# Redesigning a helical minibinder against the deaminase TadA

The target was TadA, the bacterial tRNA(Arg) A34 adenosine deaminase, an enzyme that converts adenosine to inosine in the anticodon of a transfer RNA. The binder was a 78-residue helical minibinder. Every structure and every outcome below was computed, not measured in a laboratory, and the predicted effects on binding may be mistaken.

Target sequence: MITEKDRKYLRKCVALAAAALEKGNSPFGSILVSKDGEVLFEDHNRDAGGDNTRHPEFEIAKWAIANLTEDERKESVVYTSGEHCSMCASAHGLAGLGRIVYATSSEQLQEWKEELGAERGMLKGLAVTEVLRDIQLDGPEPELAEAIKALHYEYHRGRTKL

Starting design: SMNVFEIMRRNIEILKNSNSTREKVLAAAEFMDLLDEMLEEIEEAGGGGDDSEEELKVLEALAARFKKAWDAAFINPQ

Co-folded model of the target and the binder:
């Protein structure tokens, strides 16, 4: 269940998504929070240069492996504007990271892309629960999802081939 | 330089009037962060004194204006 404290962290992800868009990247933002509520790492999508693997959730998983103990990773929470794709979900699970909280689901993003006529890409848009077993997962957050939707609509409107 | 309340009022005006979705989202996020910080400061001070009560009234008024602007921008856009 998403708490008011969780919404505070999700708002940071929304701001990171907007910052990504400002720099020409897909509007995704994510943070890693310790069990004590400290923001340990934050990132946003960096695909504008052509590297479509530059997802913030993937960078979080790599950072966490390099900087945290196994127990610290298990006890941490990843907050994200958009639910992990299959690449990032796999990295999250292999890194032994804990709870995931997202503002928008993979299903929502697929619906928006279809409405906008955007390219689907090679990934199927699987939910995290189709990739990981026994993950604590909370989302979507309906109000913040509307702000994230607006960012995606702005991003894709400038990039549809028609 | 602007004080916190002036920054929060400016953020509401950006949310209401900007033609940039990005600007609206950033202004809204800054507003919500400042609101949380101000409320935490009031709680840490114990909520005592006339200055804290007056600040809380101003914050409540700003929060109400913010909610209206947020709904117009993202929930029920024109």
């Amino acid at each position: 269940m998403i708490t008011e404290k969780d919404r505070k962290y999700l708002r940071k992800c929304v701001a990171l998504a907007a910052a990504a868009l400002e720099k020409g990247n897909s509007p995704f933002g994510s943070i890693l929070v310790s069990k004590d509520g400290e923001v340990l790492f934050e990132d946003h999508n960096r695909d504008a240069g052509g590297d479509n693997t530059r997802h913030p959730e993937f960078e979080i998983a790599k950072w966490a492996i390099a900087n945290l103990t196994e127990d610290e990773r298990k006890e941490s929470v990843v907050y994200t504007s958009g639910e992990h794709c299959s690449m990032c979900a796999s990295a999250h699970g292999l890194a032994g990271l804990g709870r995931i909280v997202y503002a928008t689901s993979s299903e929502q993003l697929q619906e928006w892309k279809e409405e906008l006529g955007a390219e689907r890409g090679m990934l199927k848009g699987l939910a995290v629960t189709e990739v990981l077993r026994d993950i604590q997962l909370d989302g979507p957050e309906p109000e913040l999802a509307e702000a994230i939707k607006a960012l995606h609509y702005e991003y894709h409107r400038g990039r549809t081939k028609l | 330089s602007m004080n916190v309340f002036e920054i929060m009022r400016r953020n509401i005006e950006i949310l209401k009037n900007s033609n940039s979705t990005r600007e609206k989202v950033l202004a809204a996020a800054e507003f919500m962060d400042l609101l949380d910080e101000m409320l935490e400061e009031i709680e840490e001070a114990g909520g005592g004194g006339d200055d804290s009560e007056e600040e809380l009234k101003v914050l409540e008024a700003l929060a109400a204006r913010f909610k209206k602007a947020w709904d117009a921008a993202f929930i029920n856009p024109q």

In the modelled complex, the binder lay against two stretches of target helix, one from E4 to E22 near the start of the chain and one from E143 to E154 near its end. The binder's helix 2 supplied most of the contacts. Its T21, V25, L26 and A29 sat against a largely nonpolar strip that included the target's V14, A15, A18, A150 and L151, while M32 lay on the target's R11. Around them were charged pairs: the binder's R22 with the target's E154, D36 with R11, and E40 with K8. Helix 3 of the binder added W70, F74 and I75, which met the target's second stretch around L144, A147 and A150, with K67 paired to E143 and D71 close to that same glutamate. In each round, mutations were made to the working design, which was replaced only when the prediction favored the new version.

1. The first round tested F74L, and the modelled interface deteriorated, so F74 stayed. This residue is on the binder's helix 3, where the phenylalanine ring rested on the target's A147 and A150. Leucine is also nonpolar, but it has no ring, and the model could not place it with any confidence. The likely reason is the loss of settled nonpolar contact with those two alanines.

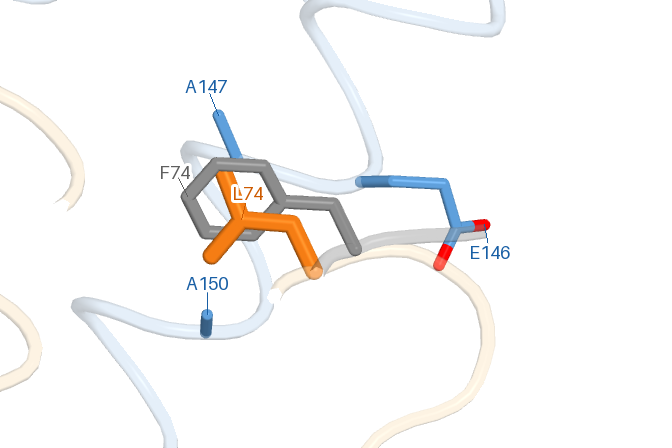
Close-up of F74L, with the old side chain in gray, the new one in orange, and the target's E146, A147 and A150 in blue. Dashes in these pictures mark polar contacts in a single prediction; the description keeps to bonds found in a majority of the models.

2. Round 2 tried E40Y on helix 2, and predicted binding was about the same. The working design kept E40. That glutamate had formed a salt bridge with the target's K8, negative against positive. Tyrosine carries no charge and made no lasting contact with the target. Since losing the salt bridge cost so little, the pair probably contributed little to the predicted binding.

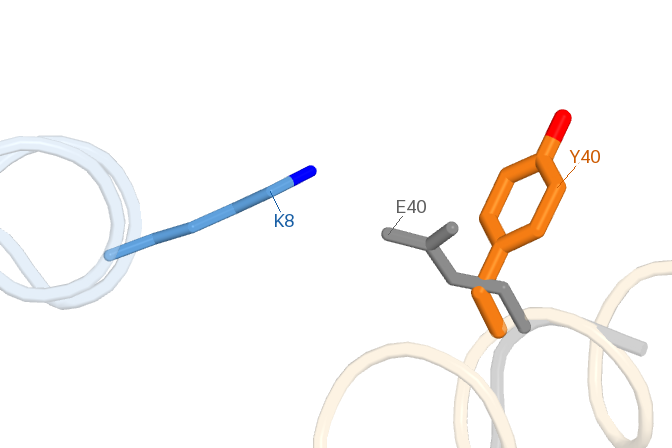
Close-up of E40Y beside the target's K8.

3. R22K came next, near the start of helix 2, and the predicted effect was close to nil, so R22 was retained. The arginine had lain against the target's L21 and E22 and formed a salt bridge with E154. Lysine kept only the contact with E22. Both side chains are positively charged in a neighborhood with two target glutamates, which may be why the exchange was tolerated.

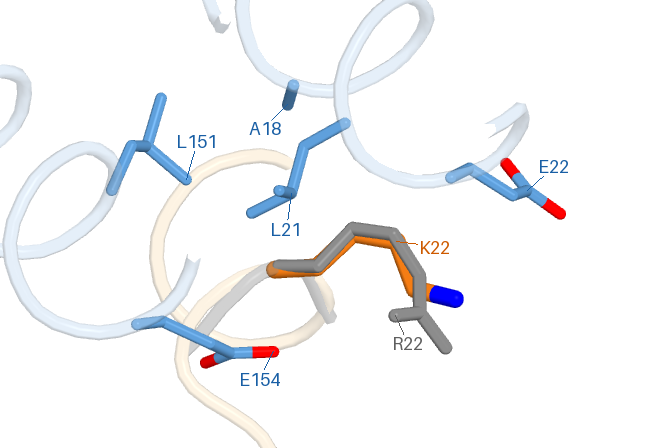
Close-up of R22K, with the target's A18, L21, E22, L151 and E154.

4. With I75V on helix 3, the design became far more likely to bind, by the model, and V75 entered the working design. The isoleucine had rested on the target's E143 and E146; the smaller valine only just reached E146. Other contacts shifted too. V25 moved from the target's A18 to A147, D33 gained a salt bridge with R11, and D36 came near E4, a residue of the same charge. T21 lost a backbone hydrogen bond to E154, and K67 lost its salt bridge with E143. With losses and gains this mixed, the contacts don't explain so large an improvement.

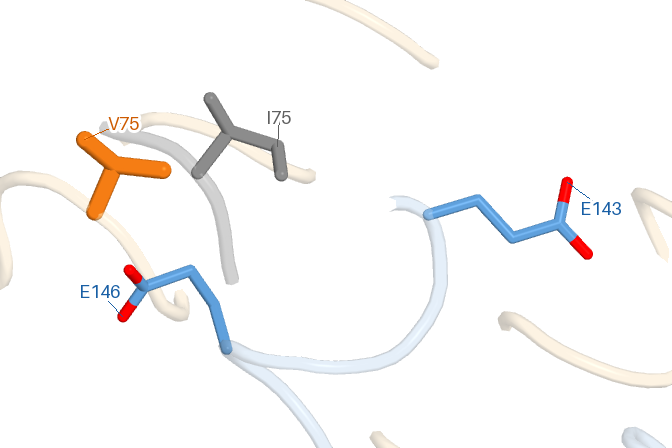
Close-up of I75V, with the target's E143 and E146.

5. Round 5 stayed at the same position with V75L, and predicted binding became much weaker. V75 was kept. Valine had made only a slight contact with the target's E146, whereas leucine lay more fully against it. More contact therefore came with a much poorer prediction, and the contact list offers no reason for it.

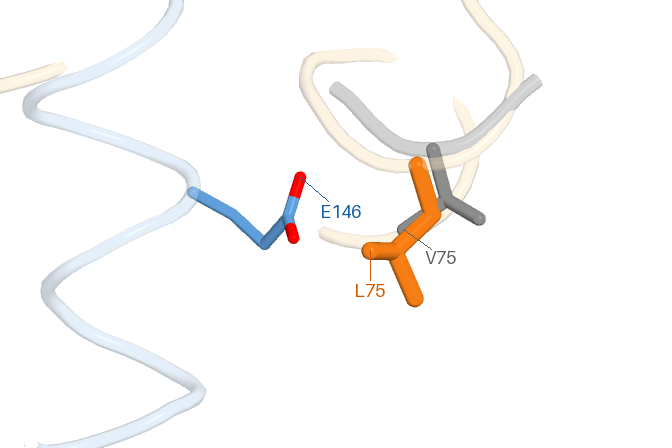
Close-up of V75L beside the target's E146.

6. Two mutations were made together in this round, T21K + D33E, both on helix 2. The modelled interface deteriorated badly, and neither was kept. T21 had rested on the target's A150 and L151 and hydrogen-bonded to E154, while D33 had formed a salt bridge with R11. Neither replacement could be placed confidently, although lysine has a charge opposite to E154's and glutamate has the same charge as aspartate. The loss of settled contacts at both sites may explain the drop, but the round can't show which mutation did the harm.

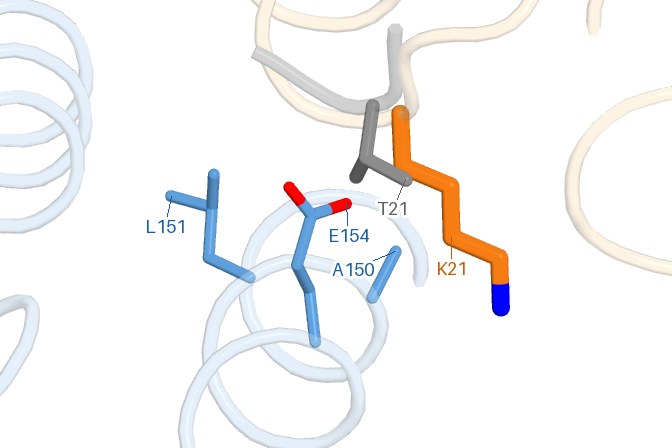
Close-up of T21K, laid onto the earlier design's pose, with the target's A150, L151 and E154.

7. D33N + D36S, another pair on helix 2, gave stronger predicted binding, and both mutations were carried forward. Each aspartate had formed a salt bridge with the target's R11, but D36 also sat close to E4, negative beside negative. Afterwards N33 hydrogen-bonded to R11 and lay against it, and S36 hydrogen-bonded to E4 and touched it. Easing the repulsion near E4 may have outweighed the lost salt bridges. Because the two changes came together, neither can be given the credit alone.

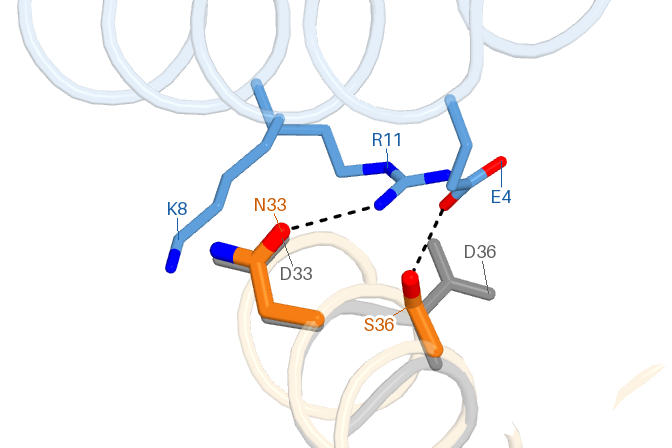
Close-up of D33N and D36S, with the target's E4, K8 and R11.

8. In round 8 the mutation was V25M, in the middle of helix 2's contact surface, and the design became far less likely to bind, by the model. V25 remained. The valine had sat against the target's A147 and L151, both nonpolar. Methionine is nonpolar as well, but longer and more flexible, and the model found no reliable position for it. The space here may be too tight for a longer side chain.

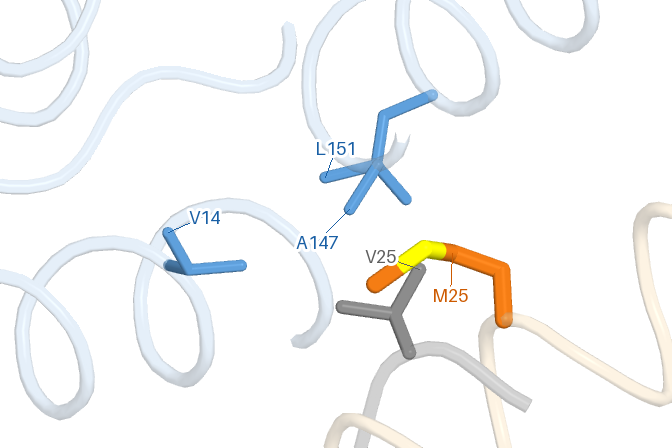
Close-up of V25M, with the target's V14, A147 and L151.

9. N33Q left the modelled interface about as good as before, so the working design kept N33. Asparagine had hydrogen-bonded to the target's R11 and lain against it. Glutamine, one carbon longer with the same amide group, did both and also reached K8, while the binder's M32 gained a contact with E143. The shared amide and the preserved hydrogen bond probably account for the similar result.

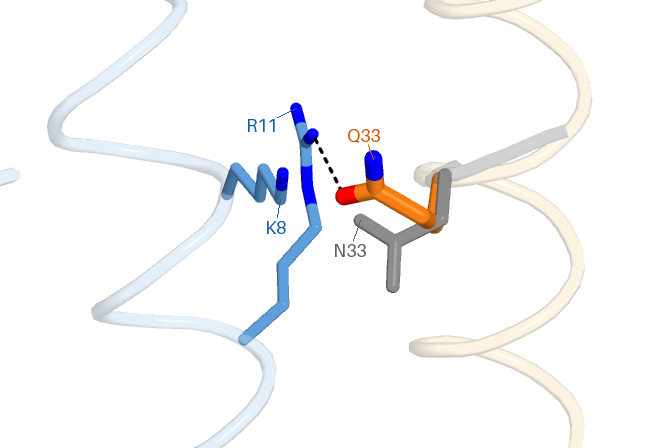
Close-up of N33Q, with the target's K8 and R11.

10. Round 10 returned to helix 3 with V75I, which restored the side chain of the starting design. This time the predicted effect was negligible, and V75 stayed. Isoleucine lay more firmly on the target's E146 than valine had. The opposite exchange had brought a large gain in round 4, before N33 and S36 were present, so the preference for valine may depend on the surrounding sequence.

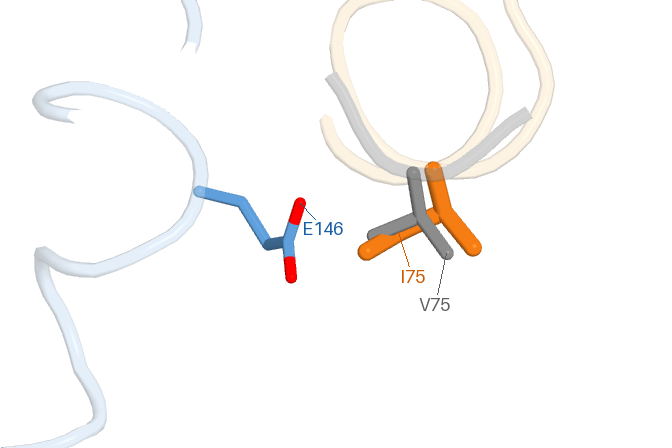
Close-up of V75I beside the target's E146.

11. F74I was tested next, and predicted binding hardly moved; F74 was retained. The phenylalanine now touched the target's E146, A147 and A150. Isoleucine kept E146 and A150 but lost A147. Nearby, W70 gained a contact with E143, and T21 exchanged its hydrogen bond to E154 for simple packing against it. The nonpolar contact that isoleucine preserved may be why it did not lower the prediction as leucine had, though leucine was tried in an earlier version of the design.

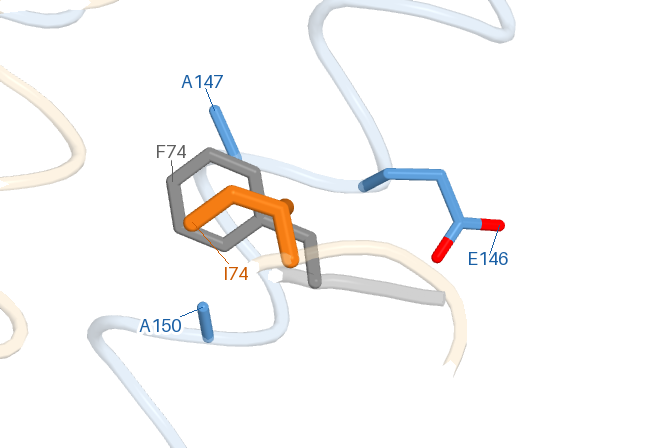
Close-up of F74I, with the target's E146, A147 and A150.

12. A29L, on helix 2, improved the modelled interface, and L29 joined the working design. Alanine is small and had made only a glancing contact with the target's R11. Leucine lay against R11, V14 and A15. T21 again gave up its hydrogen bond to E154 and packed against it instead. The likely benefit is the additional nonpolar surface covering V14 and A15.

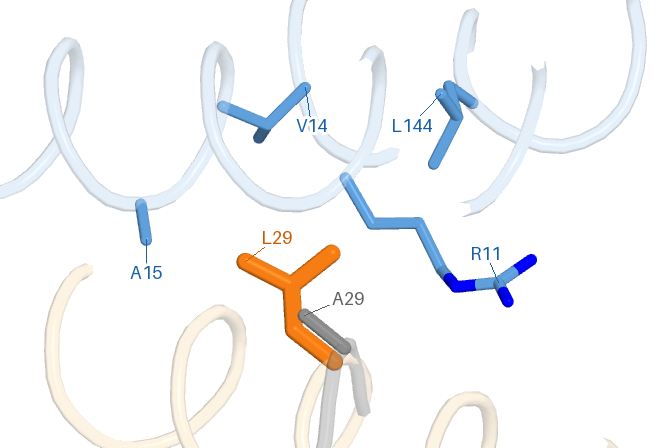
Close-up of A29L, with the target's R11, V14, A15 and L144.

13. V25W put the largest natural side chain where valine had been, and predicted binding was much weaker. The working design kept V25, with its contacts to the target's A147 and L151. Tryptophan could not be placed confidently. Like methionine in round 8, it is larger than valine, which fits the idea of limited room at this position.

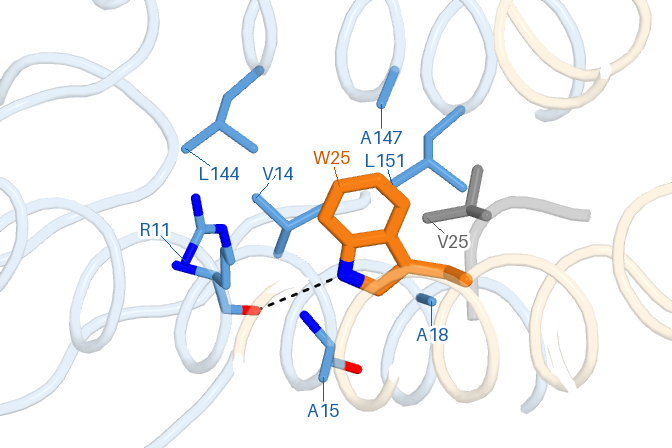
Close-up of V25W, with the target's R11, V14, A15, A18, L144, A147 and L151.

14. The mutation E37D, on helix 2, produced no real change in predicted binding, so E37 was kept. The glutamate had only grazed the target's K8. Aspartate formed a salt bridge with K8, and the binder's E40 formed one as well. Charged groups must give up contact with water to pair, and that cost may have cancelled the gain.

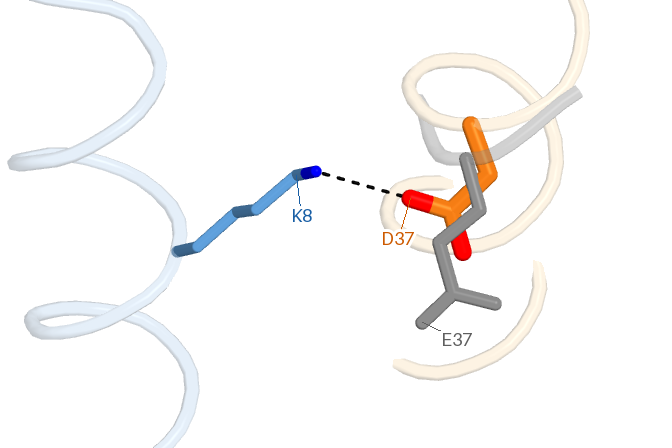
Close-up of E37D beside the target's K8.

15. For V58I, on helix 3, the modelled interface was again essentially unchanged, and V58 stayed. Neither side chain made a steady contact with the target. The swap added only one carbon to a nonpolar residue away from the interface, so a small effect is unsurprising.

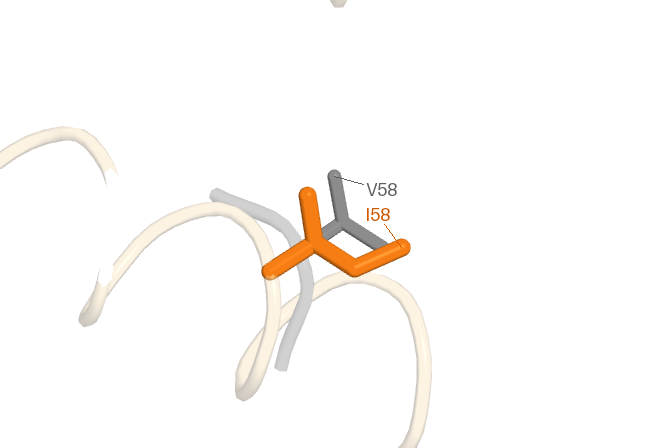
Close-up of V58I, with no target residue near enough to be drawn.

16. W70F, also on helix 3, was predicted to bind about as well as the working design, which kept W70. Tryptophan had rested on the target's A147. Phenylalanine lay against E143 and E146 instead, while M32 gained a contact with L144. Both side chains are aromatic and largely nonpolar, which may be why one could stand in for the other.

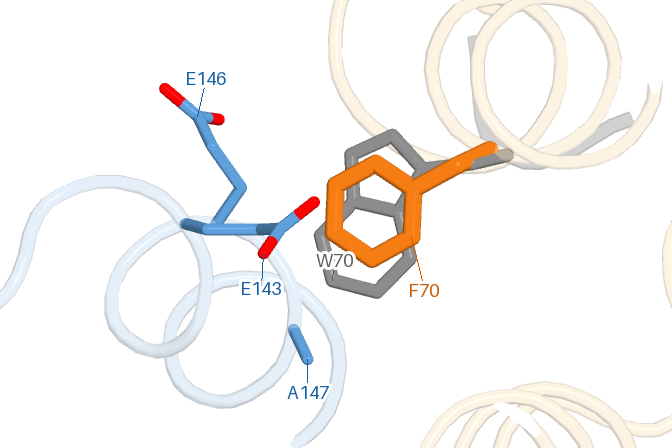
Close-up of W70F, with the target's E143, E146 and A147.

17. I7K replaced a nonpolar residue with a positively charged one on helix 1, and the predicted effect was neutral. I7 was kept. Neither side chain had a steady contact with the target, so there was no direct interaction to gain or lose.

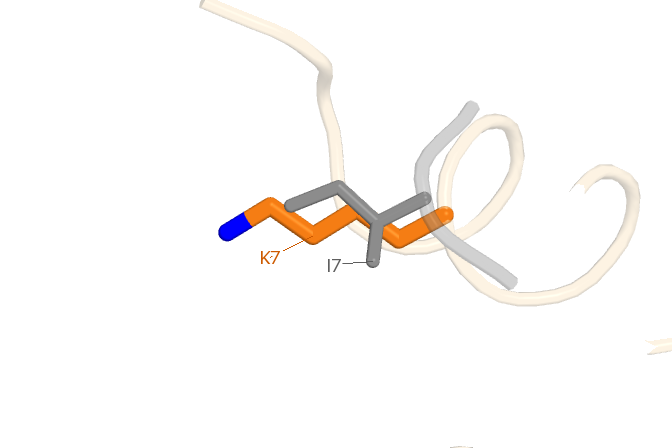
Close-up of I7K, with no target residue near enough to be drawn.

That was the last round. The best design overall was the version reached in round 12, carrying I75V, D33N, D36S and A29L, and its predicted binding was far stronger than that of the starting design.

Final design: SMNVFEIMRRNIEILKNSNSTREKVLAALEFMNLLSEMLEEIEEAGGGGDDSEEELKVLEALAARFKKAWDAAFVNPQ

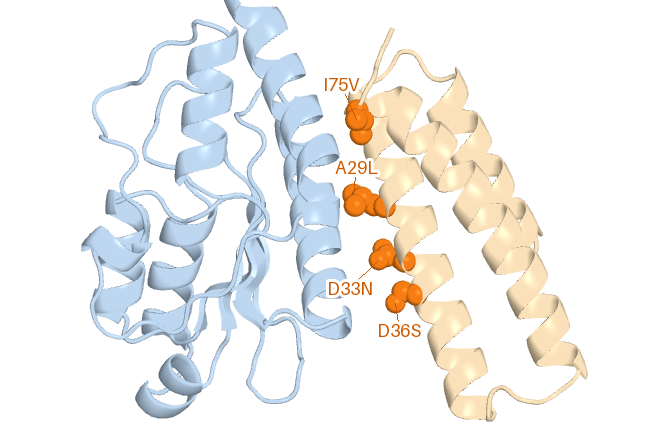
The whole final complex, with the target in pale blue, the binder in pale orange, and the side chains that differ from the start as orange spheres.

The predictions favor a binder whose helix 2 presents a nonpolar face to the target's V14, A15, A18, A147 and L151. Position 25 carries much of that face and calls for a compact side chain: valine held, while methionine and tryptophan were both strongly disfavored. Position 29 has room for leucine, which did better than alanine. L26 also lies on A15 and A18, but it was never varied.

Near the target's E4 and R11, uncharged polar side chains look suitable. Asparagine at 33 and serine at 36 were favored as a pair, and glutamine at 33 served about equally well. Placing a negative charge beside E4 is best avoided, though that advice rests on a paired change. T21 is also worth keeping, with similar doubt, since lysine there was tested only alongside D33E.

On helix 3, position 70 needs an aromatic side chain as far as was tested, and position 74 a nonpolar one; phenylalanine or isoleucine is a safer choice there than leucine. At 75, valine is the favored choice and leucine the one to avoid, while isoleucine's standing changed with the rest of the sequence. Extra salt bridges to K8 appear to be worth little.